# Designing an antibody Fv against the nucleoid-associated protein GOX0603

Target, GOX0603 from Gluconobacter oxydans: MKNLAGLMKQASQMQAKMEAAQSNLASLIVDGSAGAGLVTVKLTGKGEMRDLKIDPQLADPSDIETLQDLIVAAYTDAKTKAEAASSEAMRDVTGGLDLPAGLKLPF

Starting Fv: VH: EVQLVESGPGLVKPSETLSLTCTVSRFTSKLDYWTWIRQPPGKGLEWIGGIFLGGRTDYSSWAKSRVTISVDTSKNQFSLKLSSVTAADTAVYYCARAVFDVWSPGLRFDLWGQGTLVTVSS VL: DIQMTQSPSSLSASVGDRVTITCQSIKSIGIVPSGWYQQKPGKAPKLLIYEADKLQSGVPSRFSGSGSGTDFTLTISSLQPEDFATYYCAGSLYNSAPATFGQGTKVEIK

The predicted pose of the binder on its target:
Amino acid sequence: MKNLAGLMKQASQMQAKMEAAQSNLASLIVDGSAGAGLVTVKLTGKGEMRDLKIDPQLADPSDIETLQDLIVAAYTDAKTKAEAASSEAMRDVTGGLDLPAGLKLPF
Amino acid sequence: EVQLVESGPGLVKPSETLSLTCTVSRFTSKLDYWTWIRQPPGKGLEWIGGIFLGGRTDYSSWAKSRVTISVDTSKNQFSLKLSSVTAADTAVYYCARAVFDVWSPGLRFDLWGQGTLVTVSS
Amino acid sequence: DIQMTQSPSSLSASVGDRVTITCQSIKSIGIVPSGWYQQKPGKAPKLLIYEADKLQSGVPSRFSGSGSGTDFTLTISSLQPEDFATYYCAGSLYNSAPATFGQGTKVEIK
Repeated sequence: MKNLAGLMKQASQMQAKMEAAQSNLASLIVDGSAGAGLVTVKLTGKGEMRDLKIDPQLADPSDIETLQDLIVAAYTDAKTKAEAASSEAMRDVTGGLDLPAGLKLPF
Repeated sequence: EVQLVESGPGLVKPSETLSLTCTVSRFTSKLDYWTWIRQPPGKGLEWIGGIFLGGRTDYSSWAKSRVTISVDTSKNQFSLKLSSVTAADTAVYYCARAVFDVWSPGLRFDLWGQGTLVTVSS
Repeated sequence: DIQMTQSPSSLSASVGDRVTITCQSIKSIGIVPSGWYQQKPGKAPKLLIYEADKLQSGVPSRFSGSGSGTDFTLTISSLQPEDFATYYCAGSLYNSAPATFGQGTKVEIK
């Protein structure tokens, strides 16, 4: 069993890693695409949309549904990548902790 | 049923331009992707590039400087021009249709022409 | 461009054998739509598997695909005489239009 000062140092180190991971995710850009690149989207690692590009051939008033579906699909692709990056970052933050039995992390 | 047929000269001299045409029985969706793939004798498949009917093209990294793909919807044709050929460009050239699902990323090459051998030789 | 490496480059097998062919991307490409193609001498390739594990219409159920990330597998559960051919994997570059094929795996009669 580790003393209280050692546990508090580990908790402080984890909080610093968490803040760094969140800052890195906010600046990370992931790309999503659909329709073989006819629609592309850029999100941050935290899921904020930063760019949307649409191929002009999709600008067809008689078929807006295809455009809408491709936008949603491109966003879904990018969101999946952002969630994978977030999950990986959280595993890195928690992977070095050695907690006594019965003690749980605050999150 | 959609069919694709490659046509063009079977022999091209070094440094000249290889020019092939793929005739399709009909173009299908605006979202379908019309491609060229080649196979050197005894070797594997090599993607060259492709075109959407709206004119957007994509090329492999080696092809960008030498290849132009174009489409003529009034003739049901799309074409390949490969400039400055060498013996390394000798291959069977296939045209192919690639399709995708809106909700599933990626392309599948579901229809292929029979292929045409192009030999680069003096 | 993504490089796709197939293994093995060739194999010998008997009718009835279980055959496994692997394909590896050198780089992780996230969600990787992967395809498998069969080619017989003098013929154009034929699509077998798309999206890593979906069977193309008209393809026998003895063919199956699996995998994700950088590693993909084609399995033939019980090899038939018509299955002696060369097999290619394919992957998408950046989940977009460009495609890359593996070097091929020749399946021969033992």

Binder residues carry HC (heavy chain) or LC (light chain) and are numbered sequentially along each chain; all other residues are the target's. The site is a small loop, G35 to G37, with neighbouring strands and helices. At the start, HC F52, HC R56, HC F100 and HC L107 surround the loop, HC V102 and HC W103 lie against the helix from D69 to A73, and HC K30 pairs with D60. All structures and outcomes here are computed predictions, with nothing measured in a lab.

1. Q: HC F52 rests against target A36 and L38. What does HC F52W do? A: The candidate is a poorer predicted binder, so the starting design remains the running best. No reliable pose emerges, leaving no contacts to interpret, though the larger ring may be hard to accommodate.

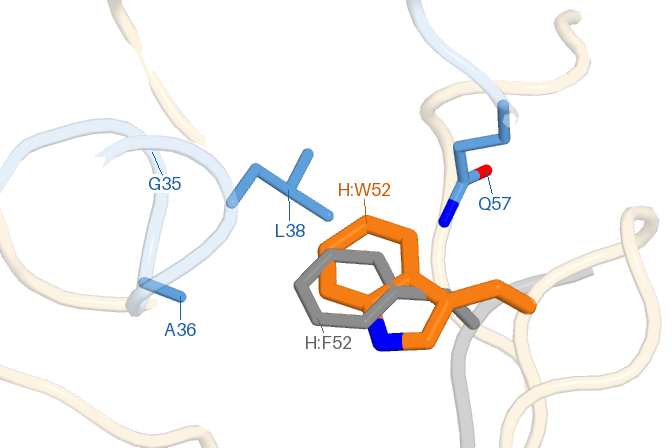
HC F52W near target G35, A36, L38 and Q57, with the old side chain gray, the new one orange and target residues blue. Dashes in these pictures mark polar contacts in a single prediction; a bond that most other predictions lack is treated as absent in the text.

2. Q: LC S92 has no lasting target contact, while LC S96 grazes S33, A36 and G37. How does LC S92Q + S96T fare? A: It is a better predicted binder and becomes the running best. LC Q92 stays out of steady contact, LC T96 brushes A36, and LC N95 gains a hydrogen bond to the S33 backbone. The pair may reposition CDR-L3, but neither change can be credited alone.

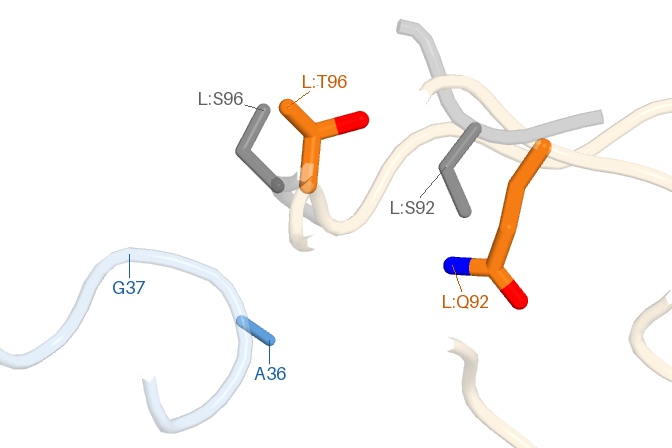
LC S92Q + S96T with target A36 and G37.

3. Q: HC F100 lies against target G35. What follows from HC F100N? A: A better predicted binder results, and the change is kept. Asparagine still sits against G35 and now hydrogen-bonds to its backbone. Glycine leaves its backbone accessible, which probably suits a small polar partner. HC K30 also gains a backbone hydrogen bond with Q57, a salt bridge with D63 and contact with T66.

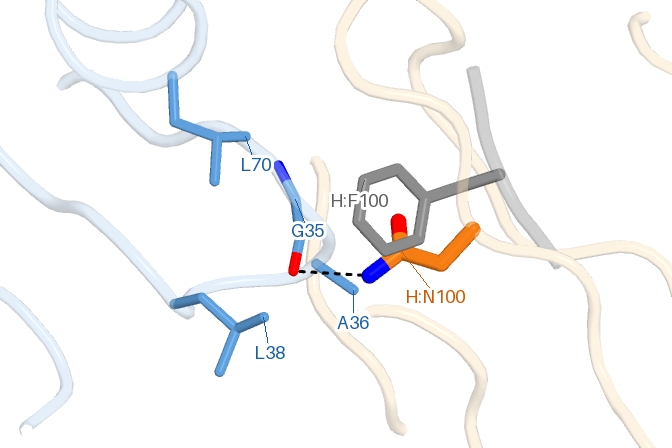
HC F100N with target G35, A36, L38 and L70.

4. Q: HC Y33, in CDR-H1, makes no steady target contact. What is the effect of HC Y33F? A: Predicted binding is about the same, and the running best stands. Phenylalanine does not engage the target either, so the hydroxyl seems to matter little.

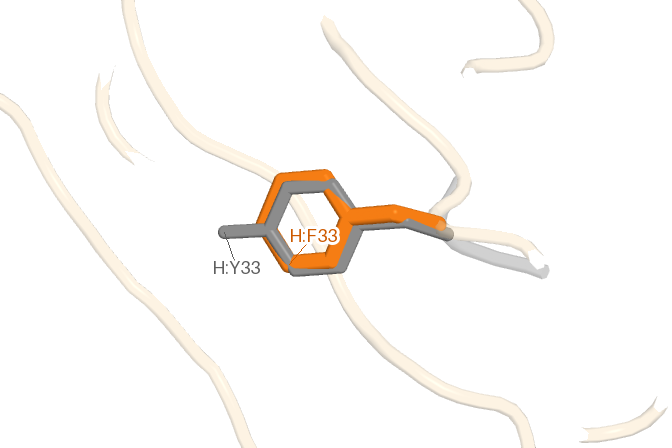
HC Y33F, with no target residue close enough to draw.

5. Q: LC I31, in CDR-L1, has no regular partner on the target. How does LC I31V compare? A: It is a comparable predicted binder and is not kept. Valine also lacks a partner, and a new contact between LC N95 and A34 brings no evident benefit.

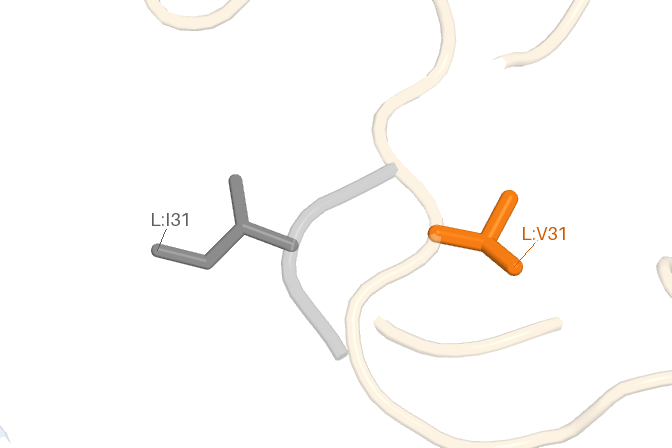
LC I31V, with the old binder laid onto the new pose and no target residue in range.

6. Q: HC L53, in CDR-H2, only brushes target Q57. What happens with HC L53F? A: The prediction hardly moves, and leucine stays. The ring merely skims Q57 too, so its extra surface apparently goes unused.

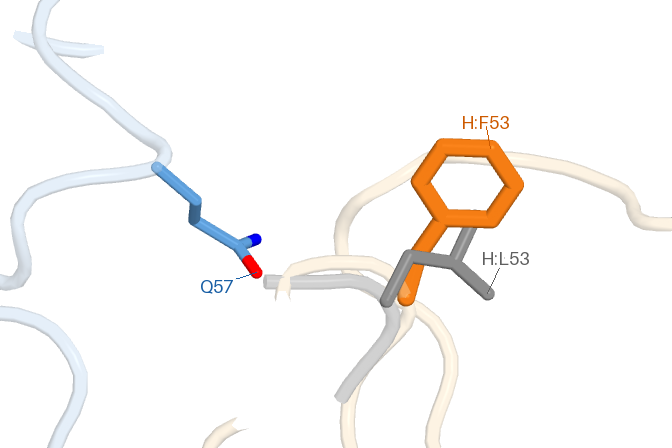
HC L53F beside target Q57.

7. Q: HC R56 leans on target G37 and hydrogen-bonds to its backbone. What does HC R56K do? A: It gives a similar predicted binder, so arginine is retained. Lysine gives up the G37 contacts and lies against D55. Keeping a positive charge near that acidic residue may offset the loss.

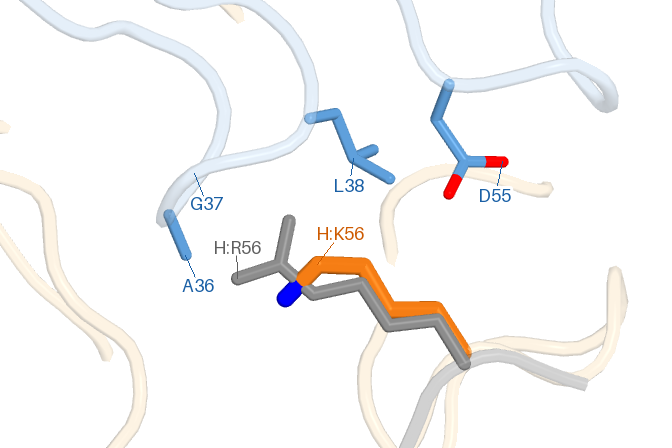
HC R56K with target A36, G37, L38 and D55.

8. Q: LC P98, in CDR-L3, makes no lasting target contact. What comes of LC P98V? A: This candidate is a better predicted binder and takes over as the running best. Valine has no steady contact either, but LC Y94 now rests on S33 and hydrogen-bonds to the backbones of D31 and S33, while LC N95 loses its backbone bond with S33. Removing proline's constraint may let the loop settle along the target strand.

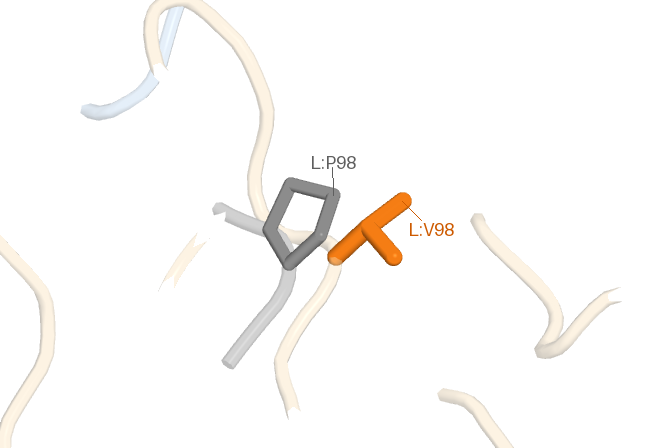
LC P98V, with no target residue near enough to show.

9. Q: HC G106, in CDR-H3, has no steady hold on the target. How does HC G106A fare? A: The result is a better predicted binder, and alanine is carried forward. It gains no contact, so the contacts do not explain this. Being less flexible than glycine, alanine might steady the loop that carries HC W103 and HC L107.

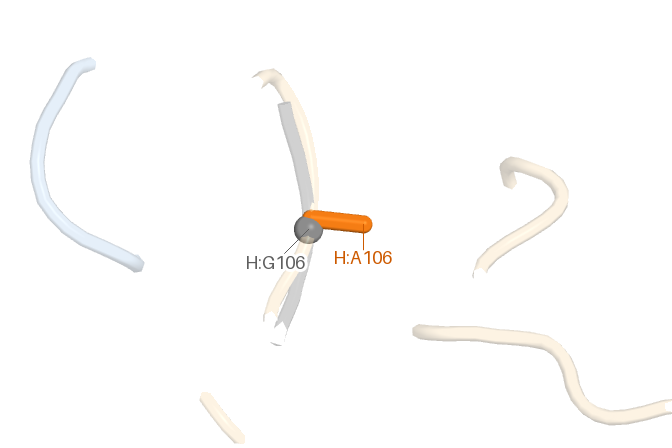
HC G106A, with no target residue in drawing range.

10. Q: LC N95 now hydrogen-bonds to target S33 and nestles against S33 and T40. What does LC N95W do? A: It makes a poorer predicted binder and is dropped. Tryptophan only grazes S33, A36 and G37, and LC Y94 loses its bond to the S33 backbone. The bulky ring probably cannot match the small amide's fit against this polar strand surface.

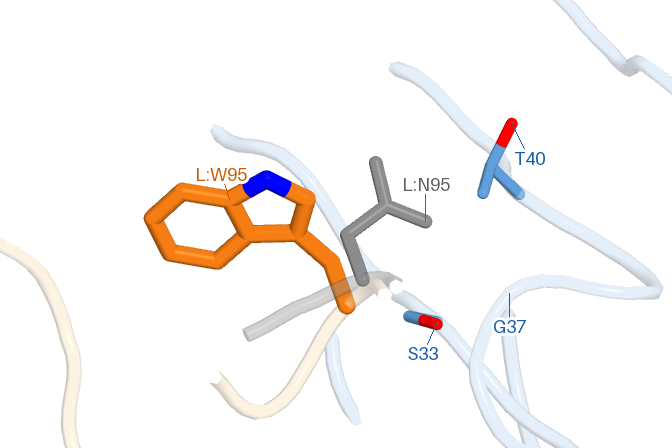
LC N95W with target S33, G37 and T40.

11. Q: LC I31 still lacks a steady target contact. What does LC I31V do in the present running best? A: Predicted binding is again essentially unchanged, and isoleucine stays. Valine finds no partner, which suggests that one methyl group here is unimportant in either setting.

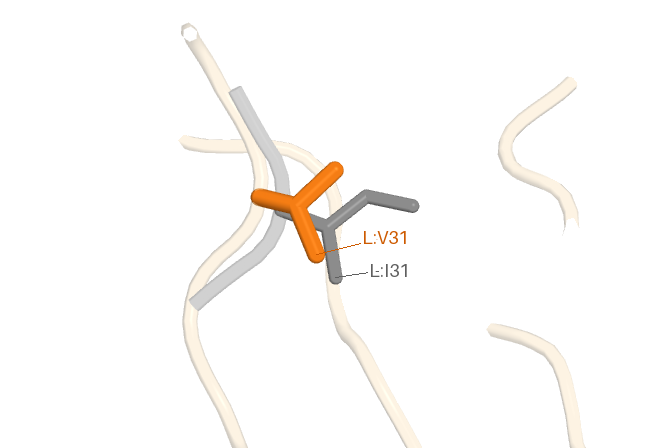
LC I31V, with no target residue close enough to appear.

12. Q: LC T96 lightly touches target A36 and G37. What is the effect of LC T96G? A: The candidate is a poorer predicted binder, so threonine remains. Glycine keeps the same faint contacts, but LC N95 no longer rests against S33. Added flexibility may loosen CDR-L3 and unsettle that neighbour.

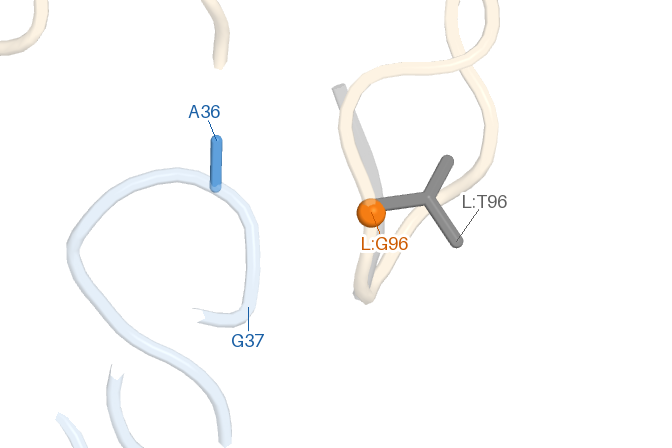
LC T96G beside target A36 and G37.

13. Q: LC G30, in CDR-L1, has no consistent target contact. How does LC G30N compare? A: It is neither a better nor a poorer predicted binder, and it is not adopted. The added amide makes no steady contact, probably because it lies too far from the target.

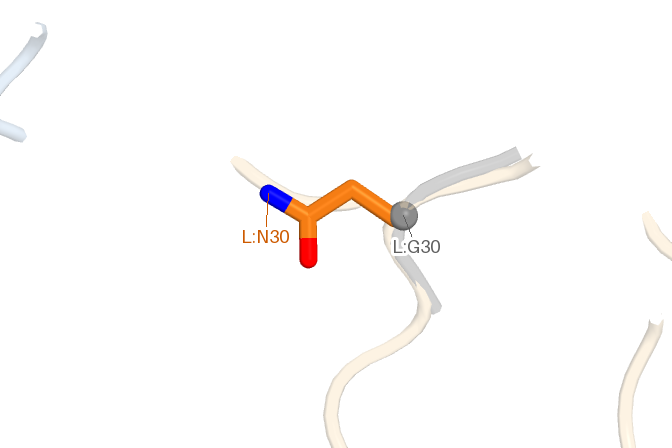
LC G30N, with no target residue near enough to draw.

14. Q: In the running best, HC F52 lies against target L38. What happens with HC F52I? A: The two are about level as predicted binders, and phenylalanine stays. Isoleucine contacts Q57 instead, while HC R56 gains contact with L38, perhaps covering for the missing ring.

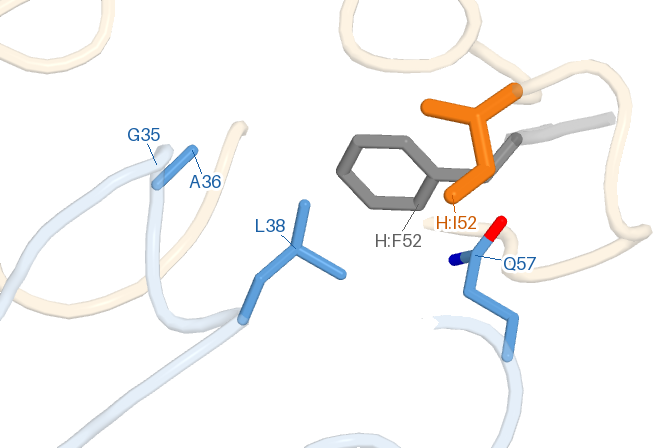
HC F52I with target G35, A36, L38 and Q57.

15. Q: Starting from the same contact between HC F52 and target L38, what does HC F52L do? A: A similar predicted binder results, leaving the running best in place. Leucine keeps the L38 contact, while HC R56 also meets L38 but loses its bond to the G37 backbone. An aromatic ring seems unnecessary here.

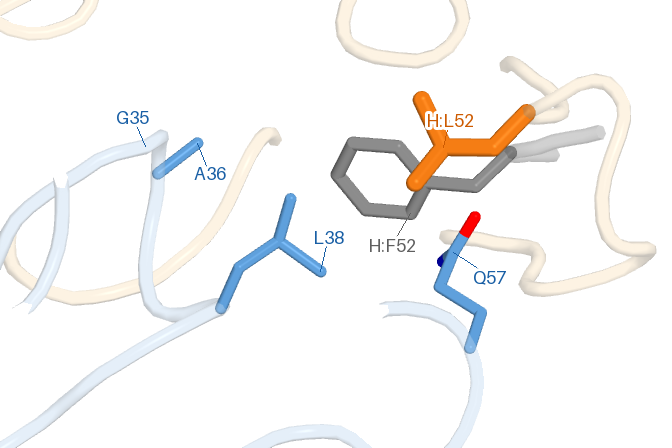
HC F52L with target G35, A36, L38 and Q57.

16. Q: HC F52 rests on target L38, and HC L107 on A36. How does HC F52W + L107I fare? A: It is a poorer predicted binder, and neither change is kept. Tryptophan contacts A36 and L38, while isoleucine only skims A36. Looser packing at HC position 107 may contribute, as may the tryptophan, which fared poorly alone in candidate 1, but this pair does not separate them.

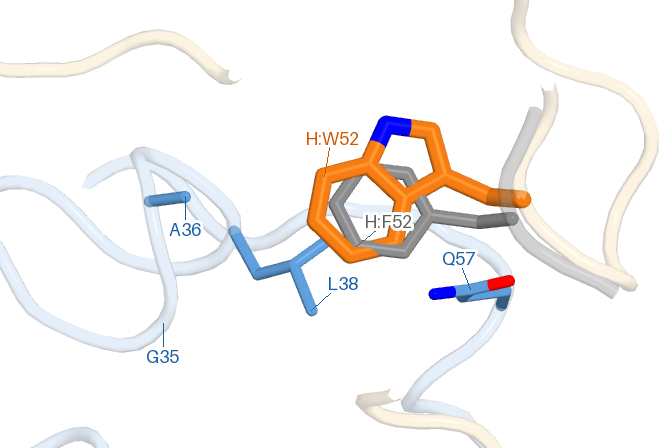
HC F52W, from the paired change, with target G35, A36, L38 and Q57.

The overall best is candidate 9, which carries HC F100N + G106A and LC S92Q + S96T + P98V. It is a far better predicted binder than the start, although its modelled interface is only moderately confident.

Final Fv: VH: EVQLVESGPGLVKPSETLSLTCTVSRFTSKLDYWTWIRQPPGKGLEWIGGIFLGGRTDYSSWAKSRVTISVDTSKNQFSLKLSSVTAADTAVYYCARAVNDVWSPALRFDLWGQGTLVTVSS VL: DIQMTQSPSSLSASVGDRVTITCQSIKSIGIVPSGWYQQKPGKAPKLLIYEADKLQSGVPSRFSGSGSGTDFTLTISSLQPEDFATYYCAGQLYNTAVATFGQGTKVEIK

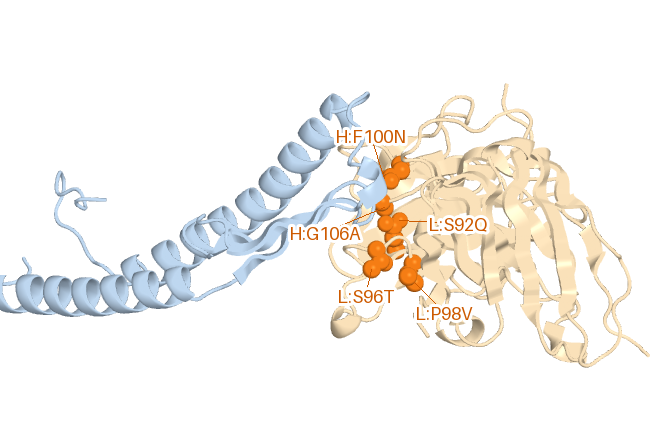
The whole final complex, with the target pale blue, the binder pale orange and side chains that differ from the start as orange spheres.

What does this target want from a binder? At its small loop, the predictions favor polar side chains that reach the backbone, HC N100 at G35 and HC R56 at G37, flanked by hydrophobic ones, HC L107 on A36 and HC F52 on L38. HC R56 also pairs with D55, and lysine serves about as well there, as do leucine and isoleucine at HC position 52.

Along the target helix, hydrophobic HC L31, HC V102 and HC W103 cover a face running from T66 to T76, and positively charged HC K30 meets nearby D60 and D63. None of these positions is varied, so their roles rest on modelled contacts alone.

At the strands, the predictions favor hydrogen-bonding side chains in CDR-L3. LC N95 engages S33 and T40, while LC Y94 bonds to the D31 and S33 backbones and also to helical D77 and K81. Residues with little or no contact matter too, probably by shaping the loops: valine is favored over proline at LC 98, threonine over glycine at LC 96, and alanine over glycine at HC 106. The predictions argue against tryptophan at HC 52 or LC 95, and show no gain from the changes tried at HC 33, HC 53, LC 30 and LC 31.